# Side-chain substitutions in a minibinder against an N-acetyltransferase domain-containing protein

Target, an N-acetyltransferase domain-containing protein (possibly a single domain of it): MGDLEIRPTTAEDIPAVVAMLADDPLGARRESPDDLGPYLAAFERLRVDPNQHLVVAVRDGRVVGTLQLTIVPGLSRRGATRSIVEGVRIHRDERGGGLGTQLIEWAIDESRRQNCHLVQLTSDKTRTDAHRFYERLGFEASHTGFKLQL

Starting minibinder, 82 residues: SSNLEIFEFKNSLLVRLDDKAVIIDKKTVFLSVGRKPYFLPNDDPELKSIVDKFLKYVEGGEATPEIADEFMRQVLDFAKRQ

This is the structural model for those sequences.
């Protein structure tokens, strides 16, 4: 078996990343894997931002996972920096094999390297398996999230 | 500069040269210069003319760094007038 590599995303990875984002009931309603223009534009904005880390997990030359880590400098709490994890997806052929843990551990380790004092994320209320997964990794569901559609 | 990158996927084209990138799709033309983004409508006749001229070079295998640089300059000039 090939070793897992976690590395920065390239433009050539974007079709596979978007396919993984679209491959679930929530993602299928909101993603457009056949129309990559918006994703490539967003990718260019992420690529040139030193506080944005869009990565892929690669095994045997195939993209098998993805994660976006955002570093958020702050003024409050004596200038504390935090990070936000988003877009965690695992290729369906790799689910249940511990890849999700490896991706989140990478994000935590990278957050430490960036001197973040906390790592945060949100998860859809209906994904109870995801909630249990993050709690096992030490995350606490301590806050309510609010969204305003614009 | 010789750092021209072109990536095509279905109906989307990414062109990157140095610190500039243009992504063309059906709805928008996106331009990035350094870290500054511009979101431009793909249905503006002036912008469409600029884009269509460049696409002919891409189709013909003739898009050089110099041609891409001029294309990006024209898109930026358009963007700054918006």
């Amino acid at each position: 078996m090939g070793d897992l590599e976690i590395r920065p995303t390239t433009a050539e990875d974007i079709p596979a990343v978007v396919a993984m984002l679209a491959d679930d009931p929530l993602g299928a309603r909101r993603e457009s894997p056949d129309d990559l223009g918006p994703y490539l534009a967003a990718f260019e904005r992420l690529r040139v931002d030193p506080n944005q880390h869009l990565v892929v997990a690669v095994r045997d030359g195939r993209v098998v996972g993805t994660l976006q880590l955002t570093i958020v400098p702050g003024l409050s709490r004596r200038g504390a920096t935090r990070s936000i994890v988003e877009g965690v997806r695992i290729h369906r052929d790799e689910r249940g094999g511990g890849l999700g843990t490896q991706l989140i551990e990478w994000a935590i380790d990278e957050s430490r390297r960036q001197n973040c004092h906390l790592v945060q994320l949100t998860s859809d209320k209906t994904r109870t398996d995801a909630h249990r997964f993050y709690e096992r990794l030490g995350f606490e569901a301590s806050h309510t999230g609010f969204k305003l559609q614009l | 500069s010789s750092n021209l990158e072109i990536f095509e996927f279905k109906n989307s084209l990414l062109v990157r040269l140095d610190d500039k990138a243009v992504i063309i799709d059906k709805k928008t033309v996106f331009l990035s210069v350094g870290r500054k983004p511009y979101f431009l409508p793909n249905d503006d006749p002036e912008l469409k003319s600029i884009v269509d001229k460049f696409l002919k070079y891409v189709e013909g295998g003739e898009a050089t760094p110099e041609i891409a640089d001029e294309f990006m300059r024209q898109v930026l000039d358009f963007a700054k007038r918006q």

The site centered on a helical stretch of the target from L36 to V48, with A11, E12 and P15 alongside and acidic loop residues at either end (D34 and D35, then D49). The binder laid its strands across this surface. Its F7 and F9 covered the area around target P15, its L14, A21, I23 and F30 faced the run from target L40 to R45, and its K10, R16 and R35 formed salt bridges with target D34, E44 and D49, respectively.

All structures and binding effects described here were computed, not measured. Each variant carried one substitution and was compared with the incumbent, meaning the best design up to that point.

## The binder's first loop and last strands

Judged against the starting design, K10L was predicted to diminish binding. The binder's lysine had rested against target D34 and paired with its charge, whereas the leucine variant could not be placed reliably on the target. A hydrocarbon side chain was plausibly a poor partner for this acidic loop, and K10 stayed.

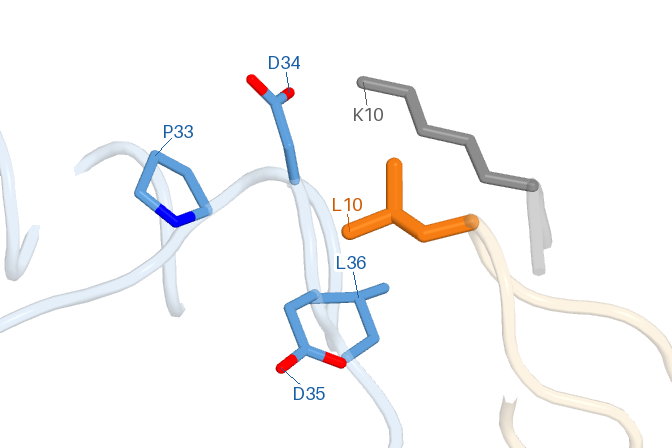
K10L overlaid on the earlier pose near target D34, D35 and L36, with the old side chain gray, the new one orange and target residues blue. Only one of the repeated predictions is pictured each time, with dashes for its possible hydrogen bonds; a bond that most other predictions lack is treated as absent in the text.

S32R was evaluated next, and the computed call was strongly favorable. Serine on binder strand 4 had made no consistent contact. Arginine reached the target helix, forming a salt bridge with E44, hydrogen bonding to its backbone and leaning on V48. That combination of length and charge apparently outweighed the nearby positive charge of target R47.

Elsewhere, binder F9 picked up target A11 and L40, and binder N11 gained a hydrogen bond to the backbone of target D34. The binder also gave up the K10 salt bridge, the contact of F7 with target L40 and that of I23 with target G37, so the K10 bridge seemed dispensable in this setting. The S32R variant became the incumbent.

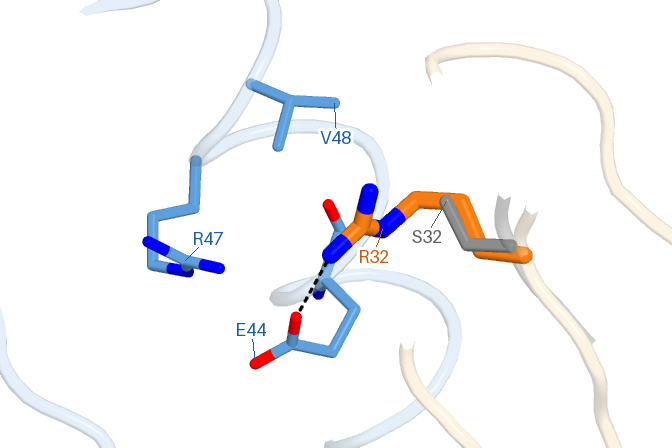
S32R with target E44, R47 and V48.

Variant F39V was annotated as affinity-preserving in the prediction. The phenylalanine on binder strand 5 had lain against target R45, and the shorter valine found no lasting partner. The ring's contact therefore seemed to contribute little. With nothing gained, the incumbent stood.

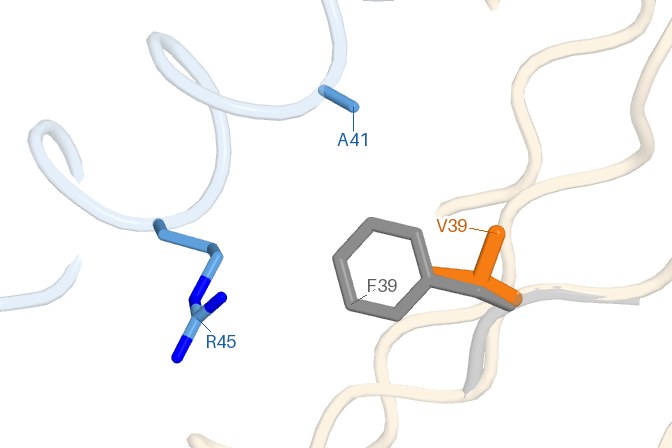
F39V with target A41 and R45.

## Binder strands 1 to 3

Relative to the incumbent, I23K conferred greatly diminished binding in the model. Isoleucine on strand 3 had nestled among target L40, A41 and E44, and with lysine no dependable bound arrangement emerged. Although E44 offered an opposite charge, the likely problem was burying a charged amine against the nonpolar L40 and A41.

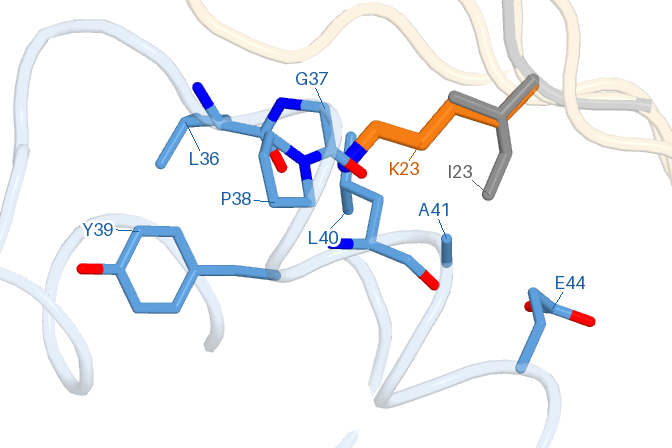
I23K overlaid on the earlier pose, with target residues including L40, A41 and E44.

For F9V, the predicted effect on binding was neutral. Valine on strand 1 kept the ring's contacts with target A11, P15 and L40 but lost L36, while binder K10 settled against target P15 and L36. Binder N11 lost its hydrogen bond, and binder L14 and R16 no longer pressed against target E44. A smaller hydrophobic residue seemed adequate here, perhaps because K10 filled in, but the substitution was not carried forward.

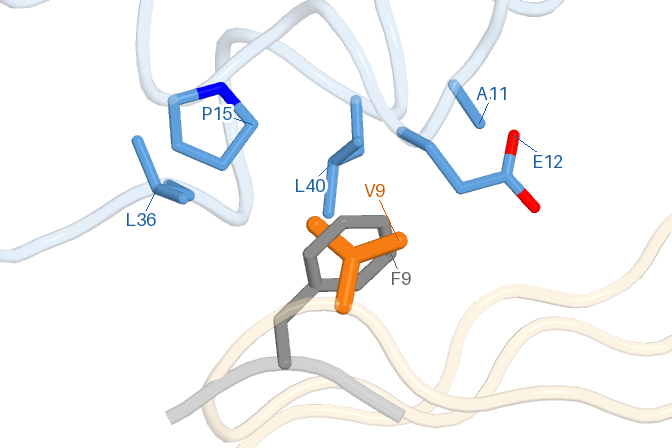
F9V with target A11, P15, L36 and L40.

Variant R16V was predicted to be sharply affinity-lowering. Arginine on strand 2 had stretched along target E44 and R47 and formed a salt bridge with E44. The valine variant yielded no trustworthy complex. Valine has neither the reach nor the charge for that role, and binder R32 apparently could not compensate.

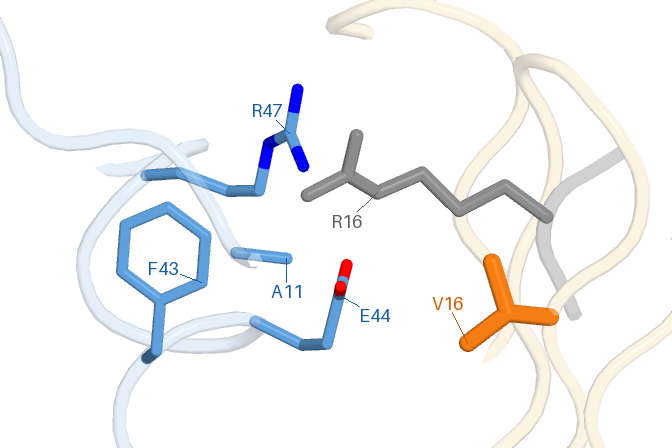
R16V with target F43, E44 and R47.

## Around target E44 and R45

Compared with the incumbent, P37Y conferred essentially no change in modelled binding. Tyrosine on strand 5 touched target R45, as proline had. Binder F39 traded target R45 for A41, and binder R32 lost its hydrogen bond to the backbone of target E44. The larger side chain seemed to rearrange contacts without net benefit, so P37 remained.

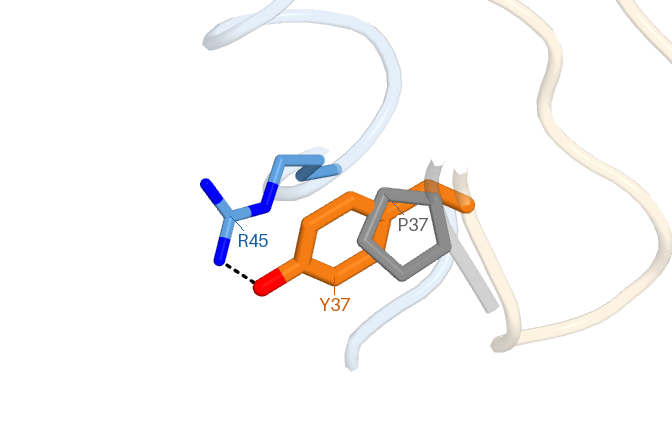
P37Y with target R45.

F30I drew a strongly unfavorable prediction. Phenylalanine on strand 4 had spanned target A41 and R45, but isoleucine reached only A41. Binder F39 also came away from R45, and close packing against target E44 passed from binder R16 to R32. A broad ring can cover both a small alanine and the stem of an arginine, which probably made it the better fit.

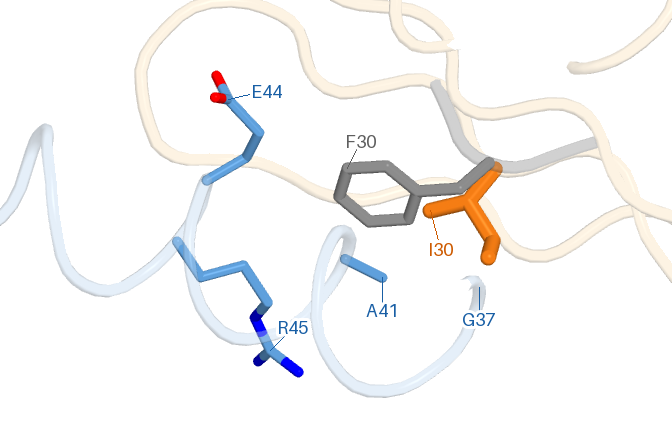
F30I with target A41, E44 and R45.

Variant L14R was classed as severely affinity-lowering by the computation. Leucine on strand 2 had sat against target E44, and the arginine variant had no reliable placement. An acidic neighbor might seem to invite arginine, but binder R16 and R32 already engaged E44, and target R47 was close by. Another bulky cation may have crowded the area, and L14 was retained.

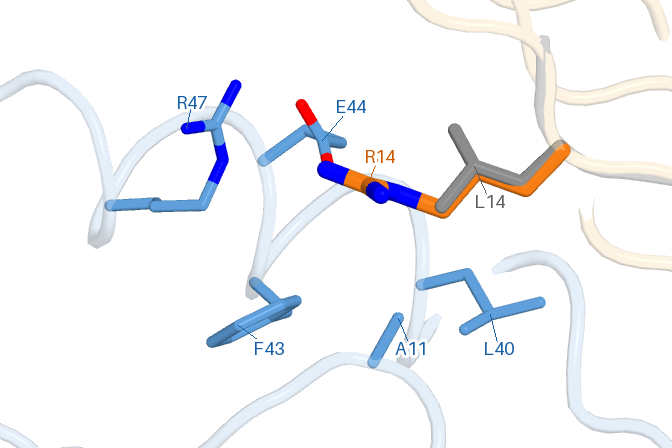
L14R overlaid on the earlier pose near target L40, F43, E44 and R47.

Judged against the incumbent, F39Y conferred improved predicted binding. Where the binder's phenylalanine had simply rested on target R45, tyrosine made a hydrogen bond to it. Since replacing the ring with valine had been neutral, the benefit most likely came from the added hydroxyl, a suitable partner for arginine's polar end. The design carrying S32R and F39Y became the incumbent.

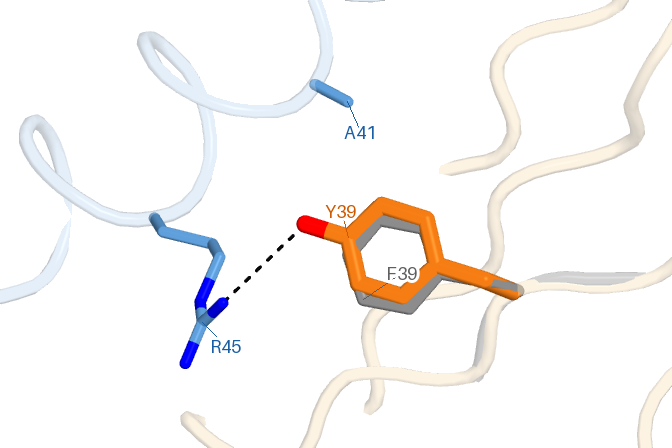
F39Y with target A41 and R45.

## From the binder's first loop to strand 3

N11E was assessed on this background, and the computed call was unfavorable. The loop asparagine had hydrogen bonded to the backbone of target D34, while glutamate held no stable contact. The binder shifted, with F7 leaving target A11 and E12 for G37 and L40, and F9 leaving target A11 for G37. Glutamate's charged side chain cannot donate a hydrogen bond, and the target's acidic loop may also have repelled it.

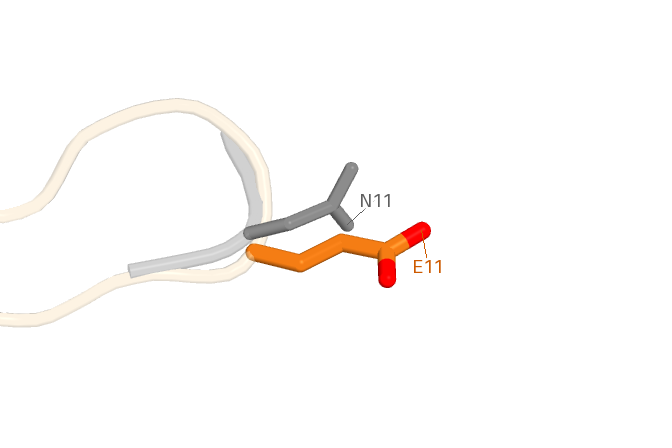
N11E, with the earlier binder superimposed on the variant's pose.

Variant R16G was annotated as strongly affinity-lowering in the model. Glycine gave up the salt bridge to target E44 and the packing along E44 and R47, and a new contact between binder F30 and E44 did not make up for it. Glycine can also loosen a strand, but the valine result pointed to the missing arginine as the shared cause.

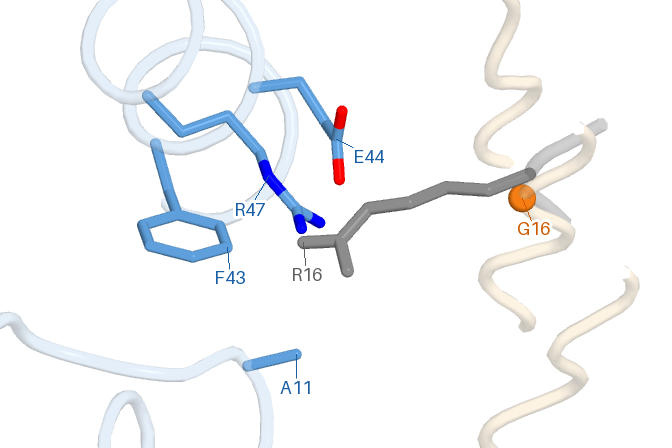
R16G with target F43, E44 and R47.

Against the incumbent that now included Y39, L14R was predicted to diminish binding greatly. Leucine had still been in contact with target E44, and arginine again left the binder without a credible docking position. The hydrogen bond on strand 5 evidently did not offset the presumed crowding on strand 2.

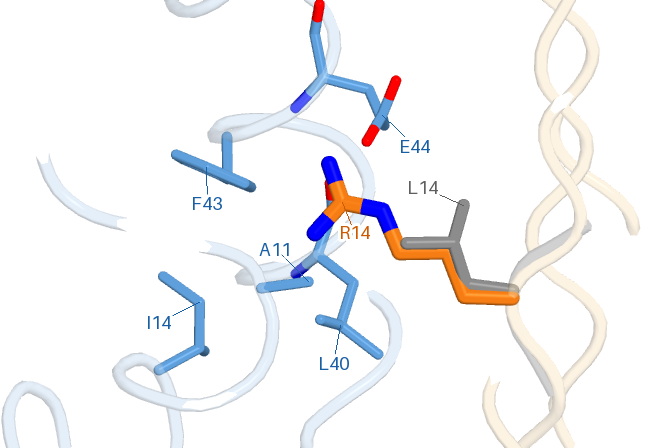
L14R overlaid on the earlier pose near target L40, F43 and E44.

I23S was evaluated, and the prediction was strongly unfavorable. In place of isoleucine's fit against target L40, A41 and E44, serine only grazed A41 and R45. The binder moved, its F7 and F9 sliding away from target A11 toward G37. Taken with the lysine result, this suggested that position 23 needed nonpolar bulk, which neither a long charged side chain nor a small polar one supplied.

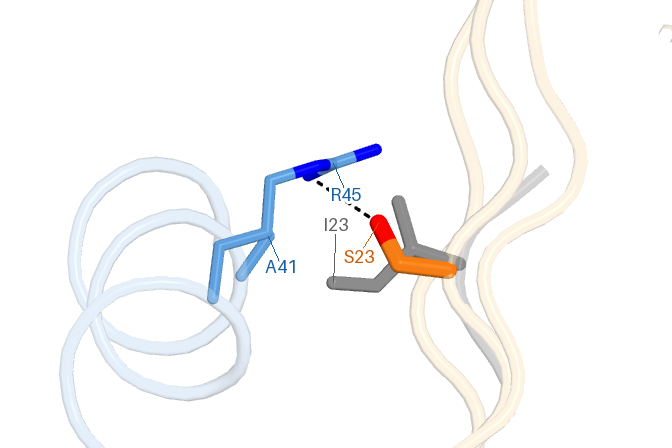
I23S near target A41 and R45, with the earlier binder superimposed on the variant's pose.

Variant R16V, this time alongside Y39, was computed to be affinity-lowering. Valine merely brushed target E44, with no salt bridge and no contact with R47. The binder repositioned so that F7 met target L40 and F9 met target G37 and P38, at the expense of their contacts around A11. The penalty was milder than in the earlier comparison, but it again suggested that R16 helped hold the binder in register.

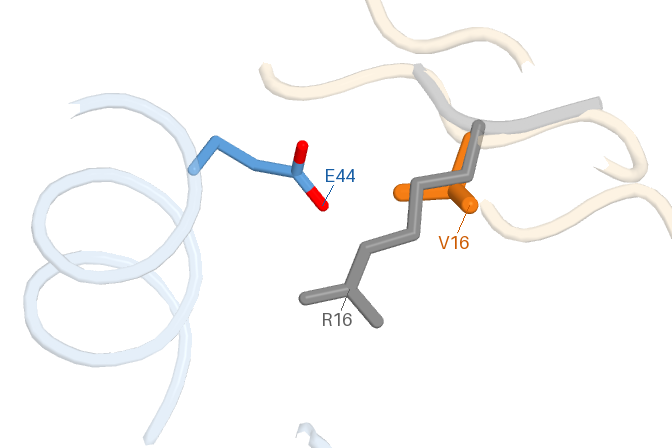
R16V near target E44, with the earlier binder superimposed on the variant's pose.

## Opposite target G37 and A41

Relative to the incumbent, F30R conferred much weaker predicted binding. Arginine kept target A41 but lay toward G37 and P38 instead of R45. Binder R16 and I23 lost their packing against target E44, as did binder R35 against target D49. Repulsion from R45 may have steered the new side chain away, and like isoleucine it left the ring's contact with R45 unreplaced.

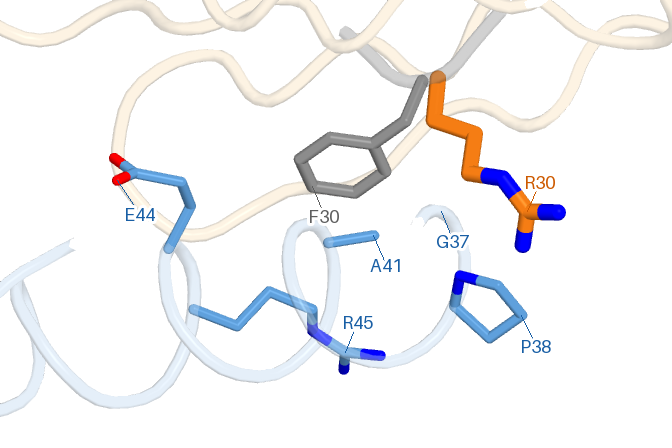
F30R with target G37, P38, A41 and R45.

For S12D, the modelled effect on binding was unfavorable. Serine on strand 2 had hydrogen bonded to the backbone of target G37, and aspartate found no regular partner. The pose changed, again taking binder F7 and F9 from target A11 toward G37. A small neutral hydroxyl probably suited this close approach better than a carboxylate, which is costly to strip of water.

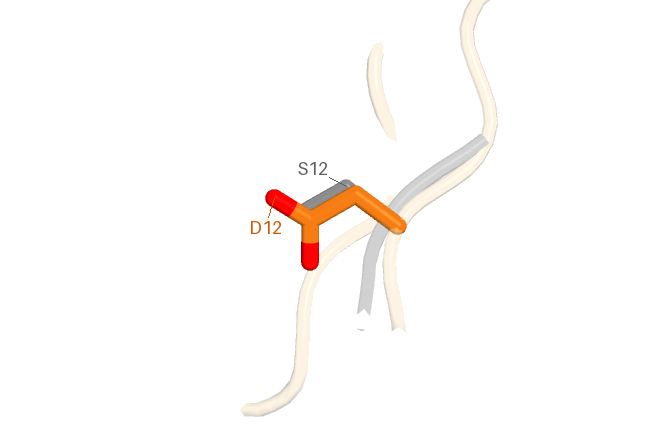
S12D, with the earlier binder superimposed on the variant's pose.

Variant F30Y was annotated as affinity-lowering in the prediction. Tyrosine covered target A41 and R45 just as phenylalanine had, so the contacts did not explain the loss. The penalty was smaller than those for isoleucine and arginine, consistent with a preference for an aromatic ring. Still, the hydroxyl that had helped at binder position 39 was a liability at position 30, although both bordered R45.

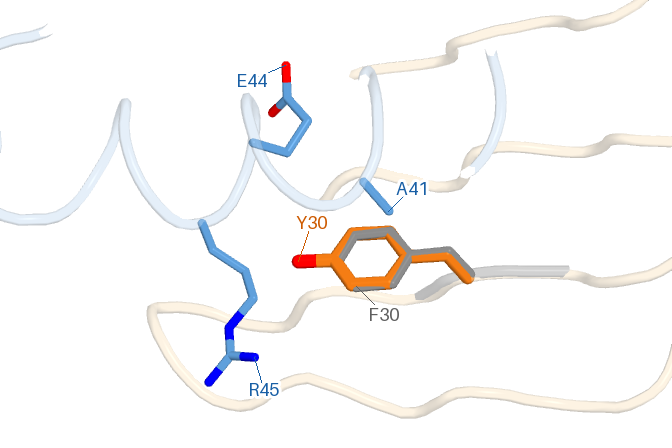
F30Y with target A41, E44 and R45.

Judged against the incumbent bearing both R32 and Y39, I23K was predicted to diminish binding severely. Isoleucine had been seated on target L40, A41 and E44, and the lysine variant once more gave no convincing complex. This supported the inference that the spot needed a hydrophobic side chain, and the incumbent was unchanged.

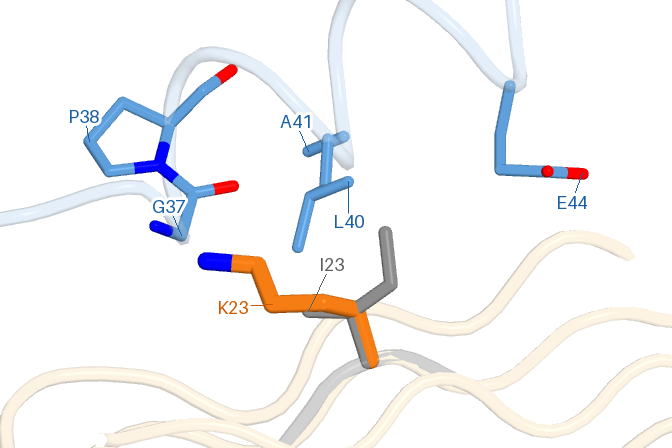
I23K overlaid on the earlier pose near target G37, L40, A41 and E44.

## The interface as a whole

The best design overall carried S32R and F39Y. Its interface was modelled with confidence, and it was predicted to bind far better than the starting design.

Final sequence: SSNLEIFEFKNSLLVRLDDKAVIIDKKTVFLRVGRKPYYLPNDDPELKSIVDKFLKYVEGGEATPEIADEFMRQVLDFAKRQ

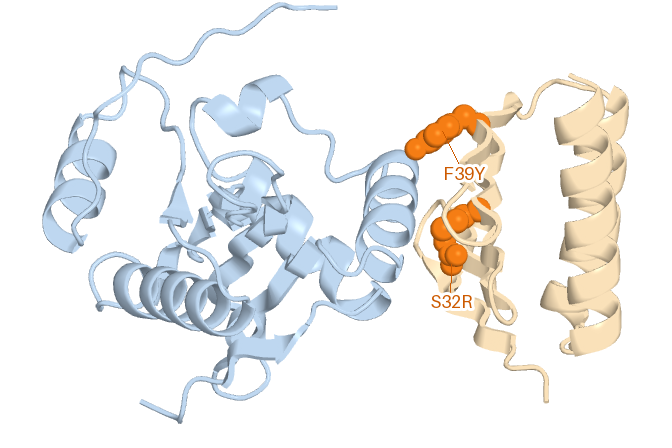
The final complex, with the target pale blue, the binder pale orange and the side chains from S32R and F39Y as orange spheres.

The predictions favored a nonpolar center on the binder, with L14, I23 and F30 against the target helix from L40 to R45. Around it they favored long polar side chains: arginines at binder positions 16 and 32 to pair with target E44, and tyrosine at 39 to hydrogen bond with target R45. Near the start of that helix, the binder's neutral N11 and S12, bonded to the target backbone at D34 and G37, were preferred to acidic replacements. There was more latitude at binder positions 9 and 37, which accepted valine and tyrosine, respectively.

By the same predictions, the things to avoid in the binder were positive charge at 14, 23 or 30, a small polar residue at 23, a short uncharged one at 16, and acids at 11 or 12. Leucine at 10 was disfavored in the starting design, and at position 30 neither isoleucine nor tyrosine matched phenylalanine.